An exposed tyrosine, lying beside two phenylalanines on a β-sheet, marks the site addressed here on a cold-shock domain (CSD)-containing protein from Bacillota. The binder is a 119-residue nanobody. All structures and binding outcomes described here come from computation, not experiment.

Target sequence: MHNFLPIKEEVLMEHGTVKWFNAEKGYGFITREDGSDVFVHFSAIQGDGYKTLEEGQGVTFDVEQSDRGPQAVNVVKD

Starting nanobody: EVQLVESGGGLVQPGRSLTLSCAASGFTFDDYSDGWYRQAPGKQRELVAAINNGRPGYADSVKGRFTISRDNAKNSIYLQMNSLRPEDTALYYCARVVLESSDEVDDYWGQGTQVTVSS

Computed backbone of the complex, before any changes:
């Protein structure tokens, strides 16, 4: 029987780096930790208003599967 | 071949409304992102609104006044424009973004429909 078991609440999000983002078109790609890329649409970026990302920006996000592959959602800068 | 055709533009008074429509045809893909963009004379083209996986997003200048929607049965994308202002005057383009692979994207553009907001 455990006398003490601190269980930290898990946040199952990925970290990655913005590969490129076209602010005019509103989409781009994030490089994941395993080196693969994932599509990001501006509507998935958290915050008010129209949000953009910059190449090299660190981000935290979830991944949603679509018919054409993974997409980043709930994207938070740094 | 693939085609996007905008309609619904015109000359309207400030404060009035317009609905833009975009008919998509020839596409064989199910998973795409649709958007409306605009370009005023002498300005760079800017994103107005887009919808991806049912999630809409808006430029700050139109949020609360414009609404994007999609009707899959009609293969059509709409932009409801309320409380129009002279600064909304522009050529409005429909665009569709297709994710071809995990790192490749194709985009397709219509020819545009003119919206002019003037007294």

Numbering is sequential along each chain and follows no antibody scheme. At the start, CDR3 covers target Tyr27, Phe29 and Phe39, CDR1 meets the target's Ser66–Arg68 loop, and CDR2 reaches its His41 and Gln71. Each design is built on and compared with the baseline, the best sequence up to that point.

Asn52Tyr, in CDR2, ranks lower than the starting nanobody. The tyrosine still lies against target His41 but replaces the hydrogen bond to Gln71 with simple packing. The small amide seems to suit this polar spot better, even though CDR3 gains contacts with target Lys19 and Asp37.

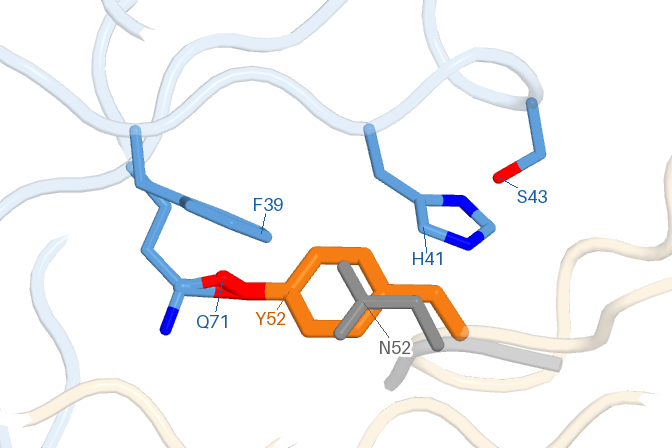
Asn52Tyr is shown with the old side chain in gray, the new one in orange, and target Phe39, His41, Ser43 and Gln71 in blue. Dashes in these pictures mark polar contacts in a single prediction; the text goes by what most predictions agree on, which may be fewer bonds.

Arg55Ile+Leu99Pro ranks about level with the baseline and is not kept. CDR2 position 55 only grazes target Ser43 with either side chain. In CDR3, proline retains target Phe29 and Phe39 but loses Arg68, which new contacts from binder Ser102 to target Lys19 and Trp20 may offset.

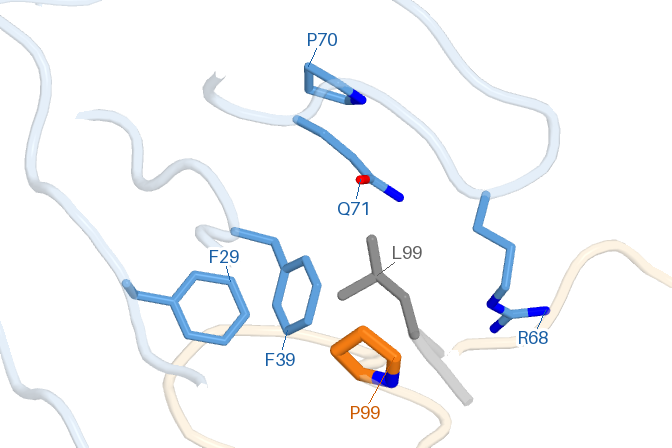
Leu99Pro is shown with target Phe29, Phe39 and Arg68.

Gly57Arg+Glu104Asp ranks far lower. Beforehand, CDR2 Gly57 skims target Phe42 and Ser43, and CDR3 Glu104 skims target Phe29. The mutant has no reliable modelled placement, so crowding of the target helix by arginine is only a possibility.

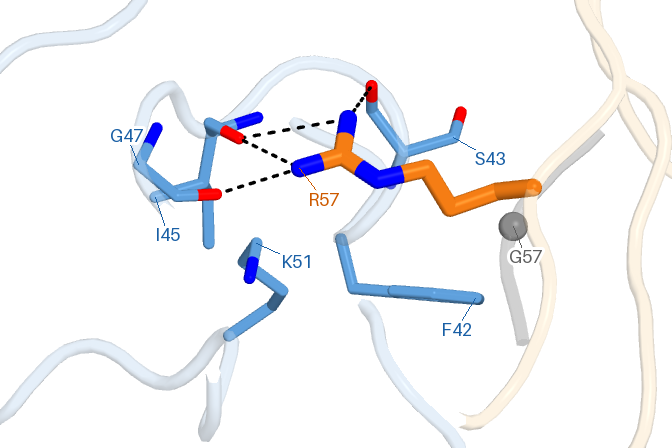
Gly57Arg is shown with target Phe42, Ser43 and Ile45.

Leu99Asp leaves the ranking essentially unchanged, and leucine stays. Aspartate gives up the packing against target Phe29, Phe39 and Arg68. Binder Glu100 now meets Phe39 and binder Asn52 hydrogen-bonds to Arg68, suggesting that other residues compensate.

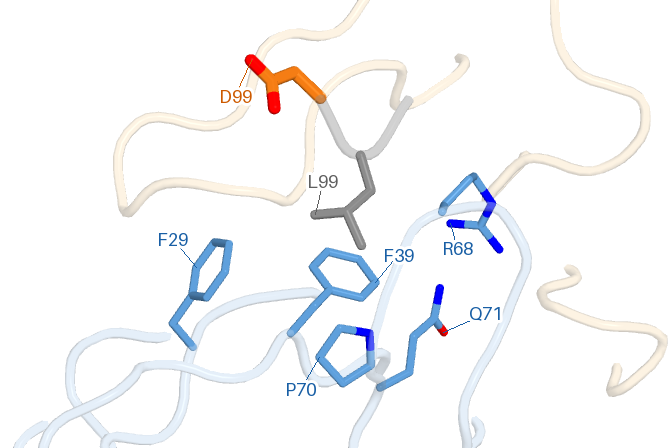
Leu99Asp is shown with target Phe29, Phe39 and Arg68.

Val97Phe, in CDR3, ranks higher and becomes the baseline. Valine touches only target Tyr27, whereas phenylalanine also reaches Lys25, against which binder Asp107 now packs too. The larger ring probably fills space between the tyrosine and the hydrocarbon stem of the lysine.

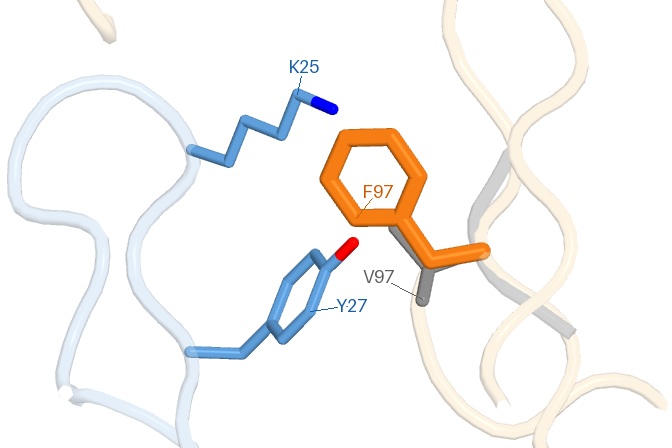
Val97Phe is shown with target Lys25 and Tyr27.

Ser33Ala+Asp107Glu ranks higher, and both mutations carry forward. In CDR1, alanine loses the serine's hydrogen bond to target His41, while binder Asp30 is no longer close to the like-charged target Asp67. In CDR3, glutamate preserves the salt bridge to target Lys25 and the hydrogen bond to Tyr27. Reduced repulsion or longer reach may help, but neither mutation can be credited alone.

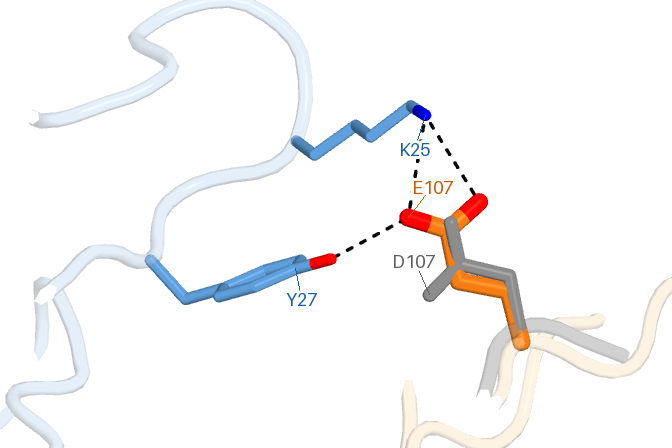
Asp107Glu is shown with target Lys25 and Tyr27.

With Asp31Val+Asp103Leu, the design ranks lower. Leucine in CDR3 replaces a like-charge approach to target Asp37 with packing. However, valine in CDR1 cannot hydrogen-bond to target Ser66 or the Asp67 backbone, and binder Asn53 loses its bond to target Gln71. These polar losses plausibly outweigh any relief.

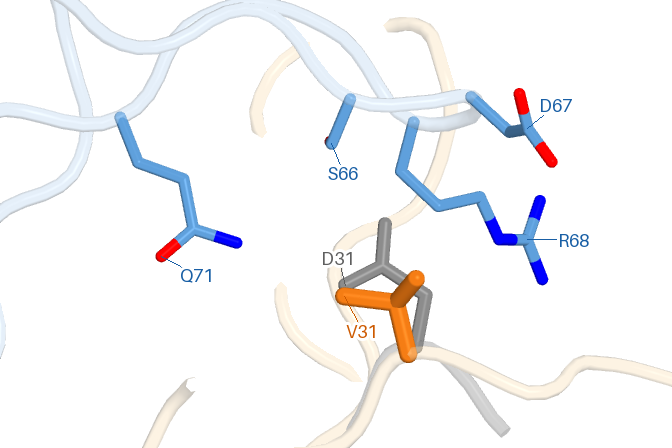
Asp31Val is shown with target Ser66, Asp67 and Gln71.

Val105Met+Glu107Ala ranks far lower and yields no dependable complex. In the baseline, CDR3 Val105 rests on target Tyr27, Phe29 and Phe39, while Glu107 holds target Lys25 and Tyr27. Alanine cannot make those polar bonds and methionine may fit poorly, but the two effects cannot be separated.

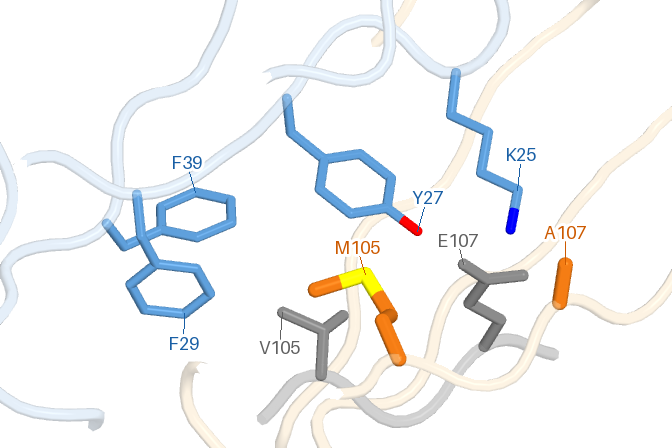
Val105Met+Glu107Ala is shown with target Lys25, Tyr27, Phe29 and Phe39.

Phe97His+Asp106Ser ranks much lower. Histidine keeps target Tyr27 but loses Lys25, and CDR3 position 106 has no lasting contact before or after. The smaller, more polar ring is a likely cause, although serine could also alter the loop's shape.

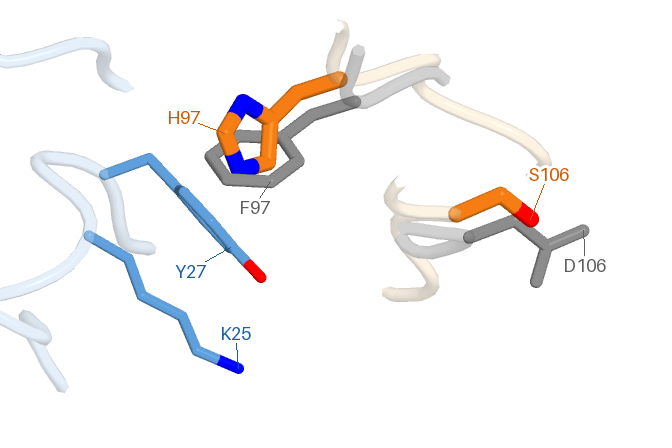
Phe97His+Asp106Ser is shown with target Lys25 and Tyr27.

Asp31Thr+Tyr32Phe, both in CDR1, roughly ties with the baseline, which stands. Threonine sits against target Ser66 and hydrogen-bonds to Asp67, perhaps standing in for aspartate. Binder position 32 loses only a glancing contact with target Arg68.

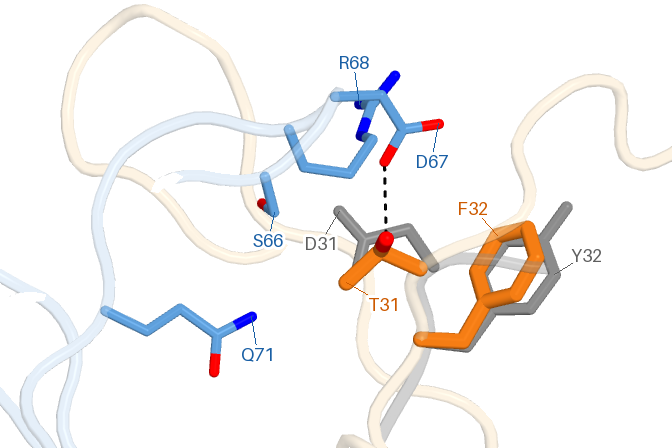
Asp31Thr+Tyr32Phe is shown with target Ser66, Asp67 and Arg68.

For Ser101Lys+Val105Trp, the rank is far lower. CDR3 Ser101 has no stable target contact to lose, whereas Val105 sits on the aromatic patch. Tryptophan may be too bulky there, but the mutant cannot be placed with confidence, and the lysine may contribute.

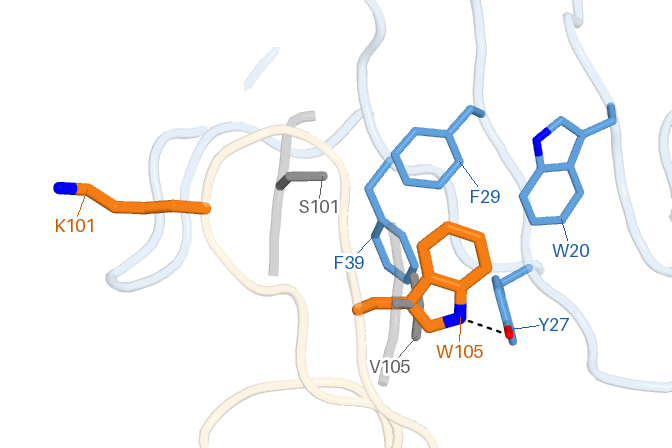
Ser101Lys+Val105Trp is shown with target Trp20, Tyr27, Phe29 and Phe39.

Asp31Glu+Asp103Glu ranks about the same and is set aside. Binder Glu31 keeps the bonds to target Ser66 and the Asp67 backbone, adding packing against Asp67 but also approaching its negative charge. Binder Glu103 remains near target Asp37, so the longer acids largely reproduce the old chemistry.

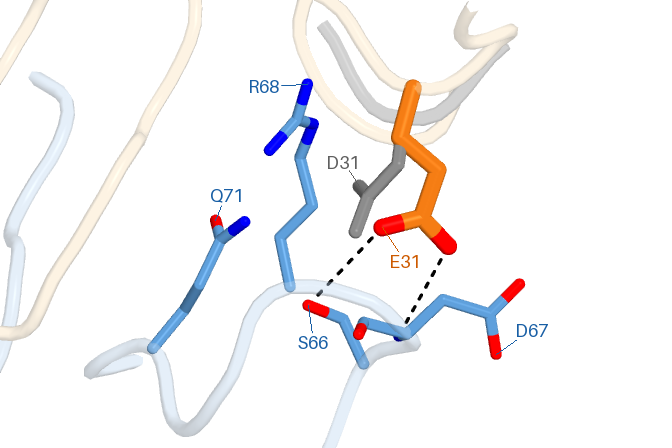
Asp31Glu is shown with target Ser66, Asp67 and Arg68.

Asn53Arg+Pro56Thr, in CDR2, ranks higher and is adopted as the baseline. Arginine trades a hydrogen bond to target Gln71 for a salt bridge with Glu64, a bond to the Gln65 backbone and packing against Ser66. Threonine, like proline, only brushes target Ser43, but binder Arg55 now settles against Ser43 and Val73. Charge pairing is a plausible source of the gain, though removing proline may also let the loop adjust.

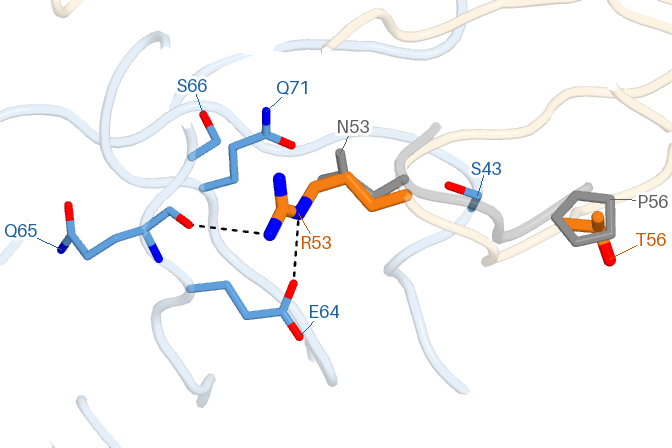
Asn53Arg+Pro56Thr is shown with target Ser43, Glu64, Gln65 and Ser66.

Asp31Leu+Arg53Trp ranks far lower. Leucine loses the hydrogen bonds to target Ser66 and Asp67, and tryptophan keeps none of the arginine's contacts. This polar, acidic stretch of the target appears to offer little to hydrophobic replacements.

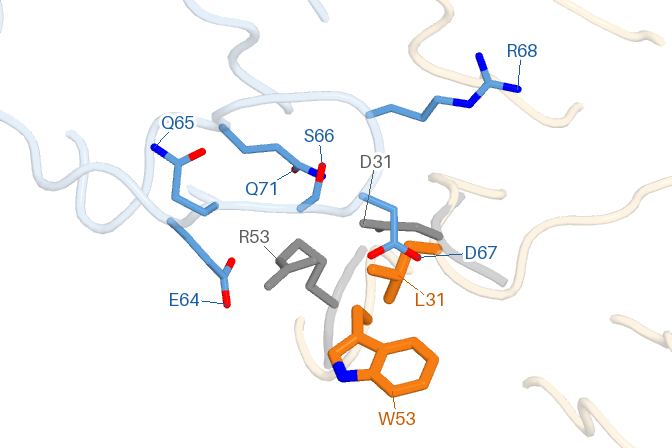
Asp31Leu+Arg53Trp is shown with target Glu64, Gln65, Ser66 and Asp67.

Arg55Gly ranks much lower. In this baseline, Arg55 lies against target Ser43 and Val73 and forms a salt bridge with Glu64, whereas glycine scarcely reaches Ser43. Binder Asp31 and Arg53 also lose contacts with target Ser66, suggesting that Arg55 steadies the surrounding network.

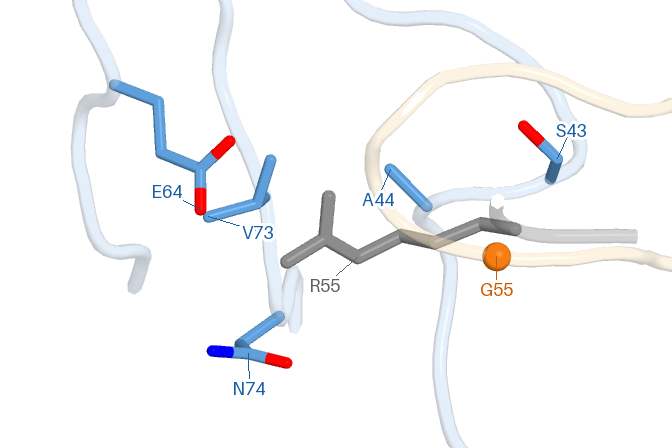
Arg55Gly is shown with target Ser43, Glu64 and Val73.

The design with Asp31Asn+Leu99Lys ranks lower. Asparagine still hydrogen-bonds to target Ser66 and Asp67. Lysine retains target Phe39 and a backbone bond to Arg68 but loses packing against target Phe29, Arg68 and Gly69. Because earlier replacements of Leu99 are tolerated, that loss may not be the whole explanation.

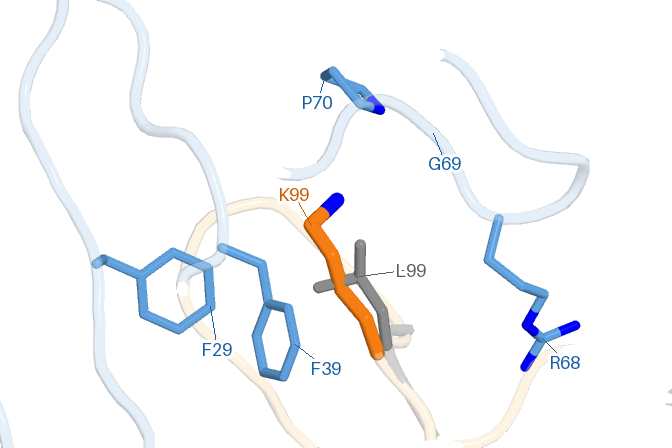
Leu99Lys is shown with target Phe29, Phe39, Arg68 and Gly69.

Tyr58Ser+Val105Tyr ranks far lower. CDR2 position 58 stays at the margin of target Phe42, while Tyr105 loses both phenylalanines of the aromatic patch and hardly meets Tyr27. The salt bridge from binder Arg45 to target Glu24 also disappears, consistent with an oversized ring disturbing the fit.

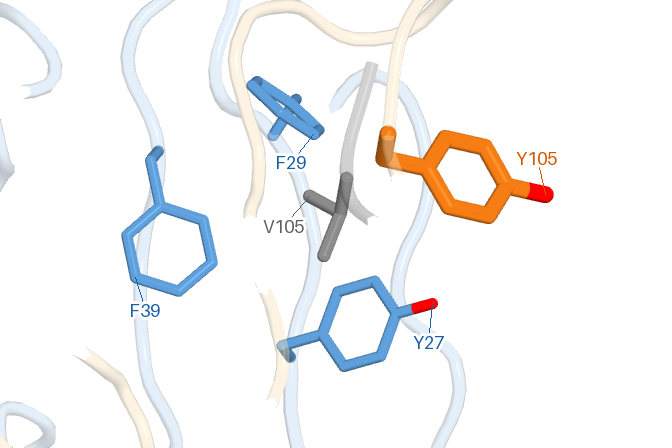
Val105Tyr is shown with target Tyr27, Phe29 and Phe39.

Asp31Leu+Asp103Thr ranks lower. Threonine removes the like charge near target Asp37, but leucine forfeits the bonds to Ser66 and Asp67, and binder Arg53 loses target Gln65 and Ser66. Anchoring this loop again seems to matter more than easing the repulsion.

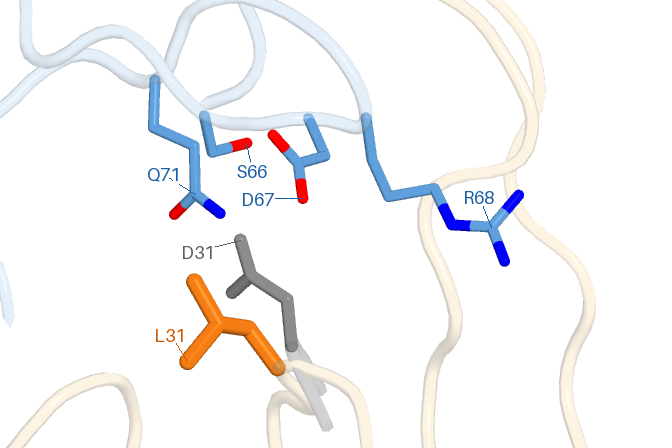
Asp31Leu is shown with target Ser66, Asp67 and Arg68.

The best design overall carries Ser33Ala+Asn53Arg+Pro56Thr+Val97Phe+Asp107Glu. It ranks far higher than the starting nanobody, and its interface is predicted with confidence.

Final sequence: EVQLVESGGGLVQPGRSLTLSCAASGFTFDDYADGWYRQAPGKQRELVAAINRGRTGYADSVKGRFTISRDNAKNSIYLQMNSLRPEDTALYYCARFVLESSDEVDEYWGQGTQVTVSS

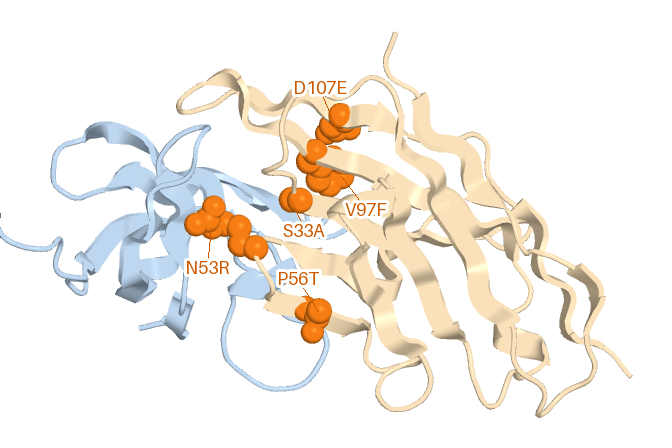
The final complex is shown with the target in pale blue, the binder in pale orange, and side chains that differ from the start as orange spheres.

Over the target's aromatic patch and adjoining Lys25, the predictions favor a binder with phenylalanine at 97, a compact valine at 105 and an acid at 107, glutamate in the best design. Along the polar edge, they favor arginines at binder positions 53 and 55 facing target Glu64, asparagine at 52 for target Gln71, and a hydrogen-bonding aspartate, glutamate or threonine at 31 for target Ser66 and Asp67. Binder position 99 is more tolerant, although no replacement improves on leucine. The changes to avoid, mostly inferred from paired mutations, are larger side chains at 105, hydrophobic ones at 31, histidine at 97, arginine at 57, and removal of the charges that pair with target Lys25 and Glu64.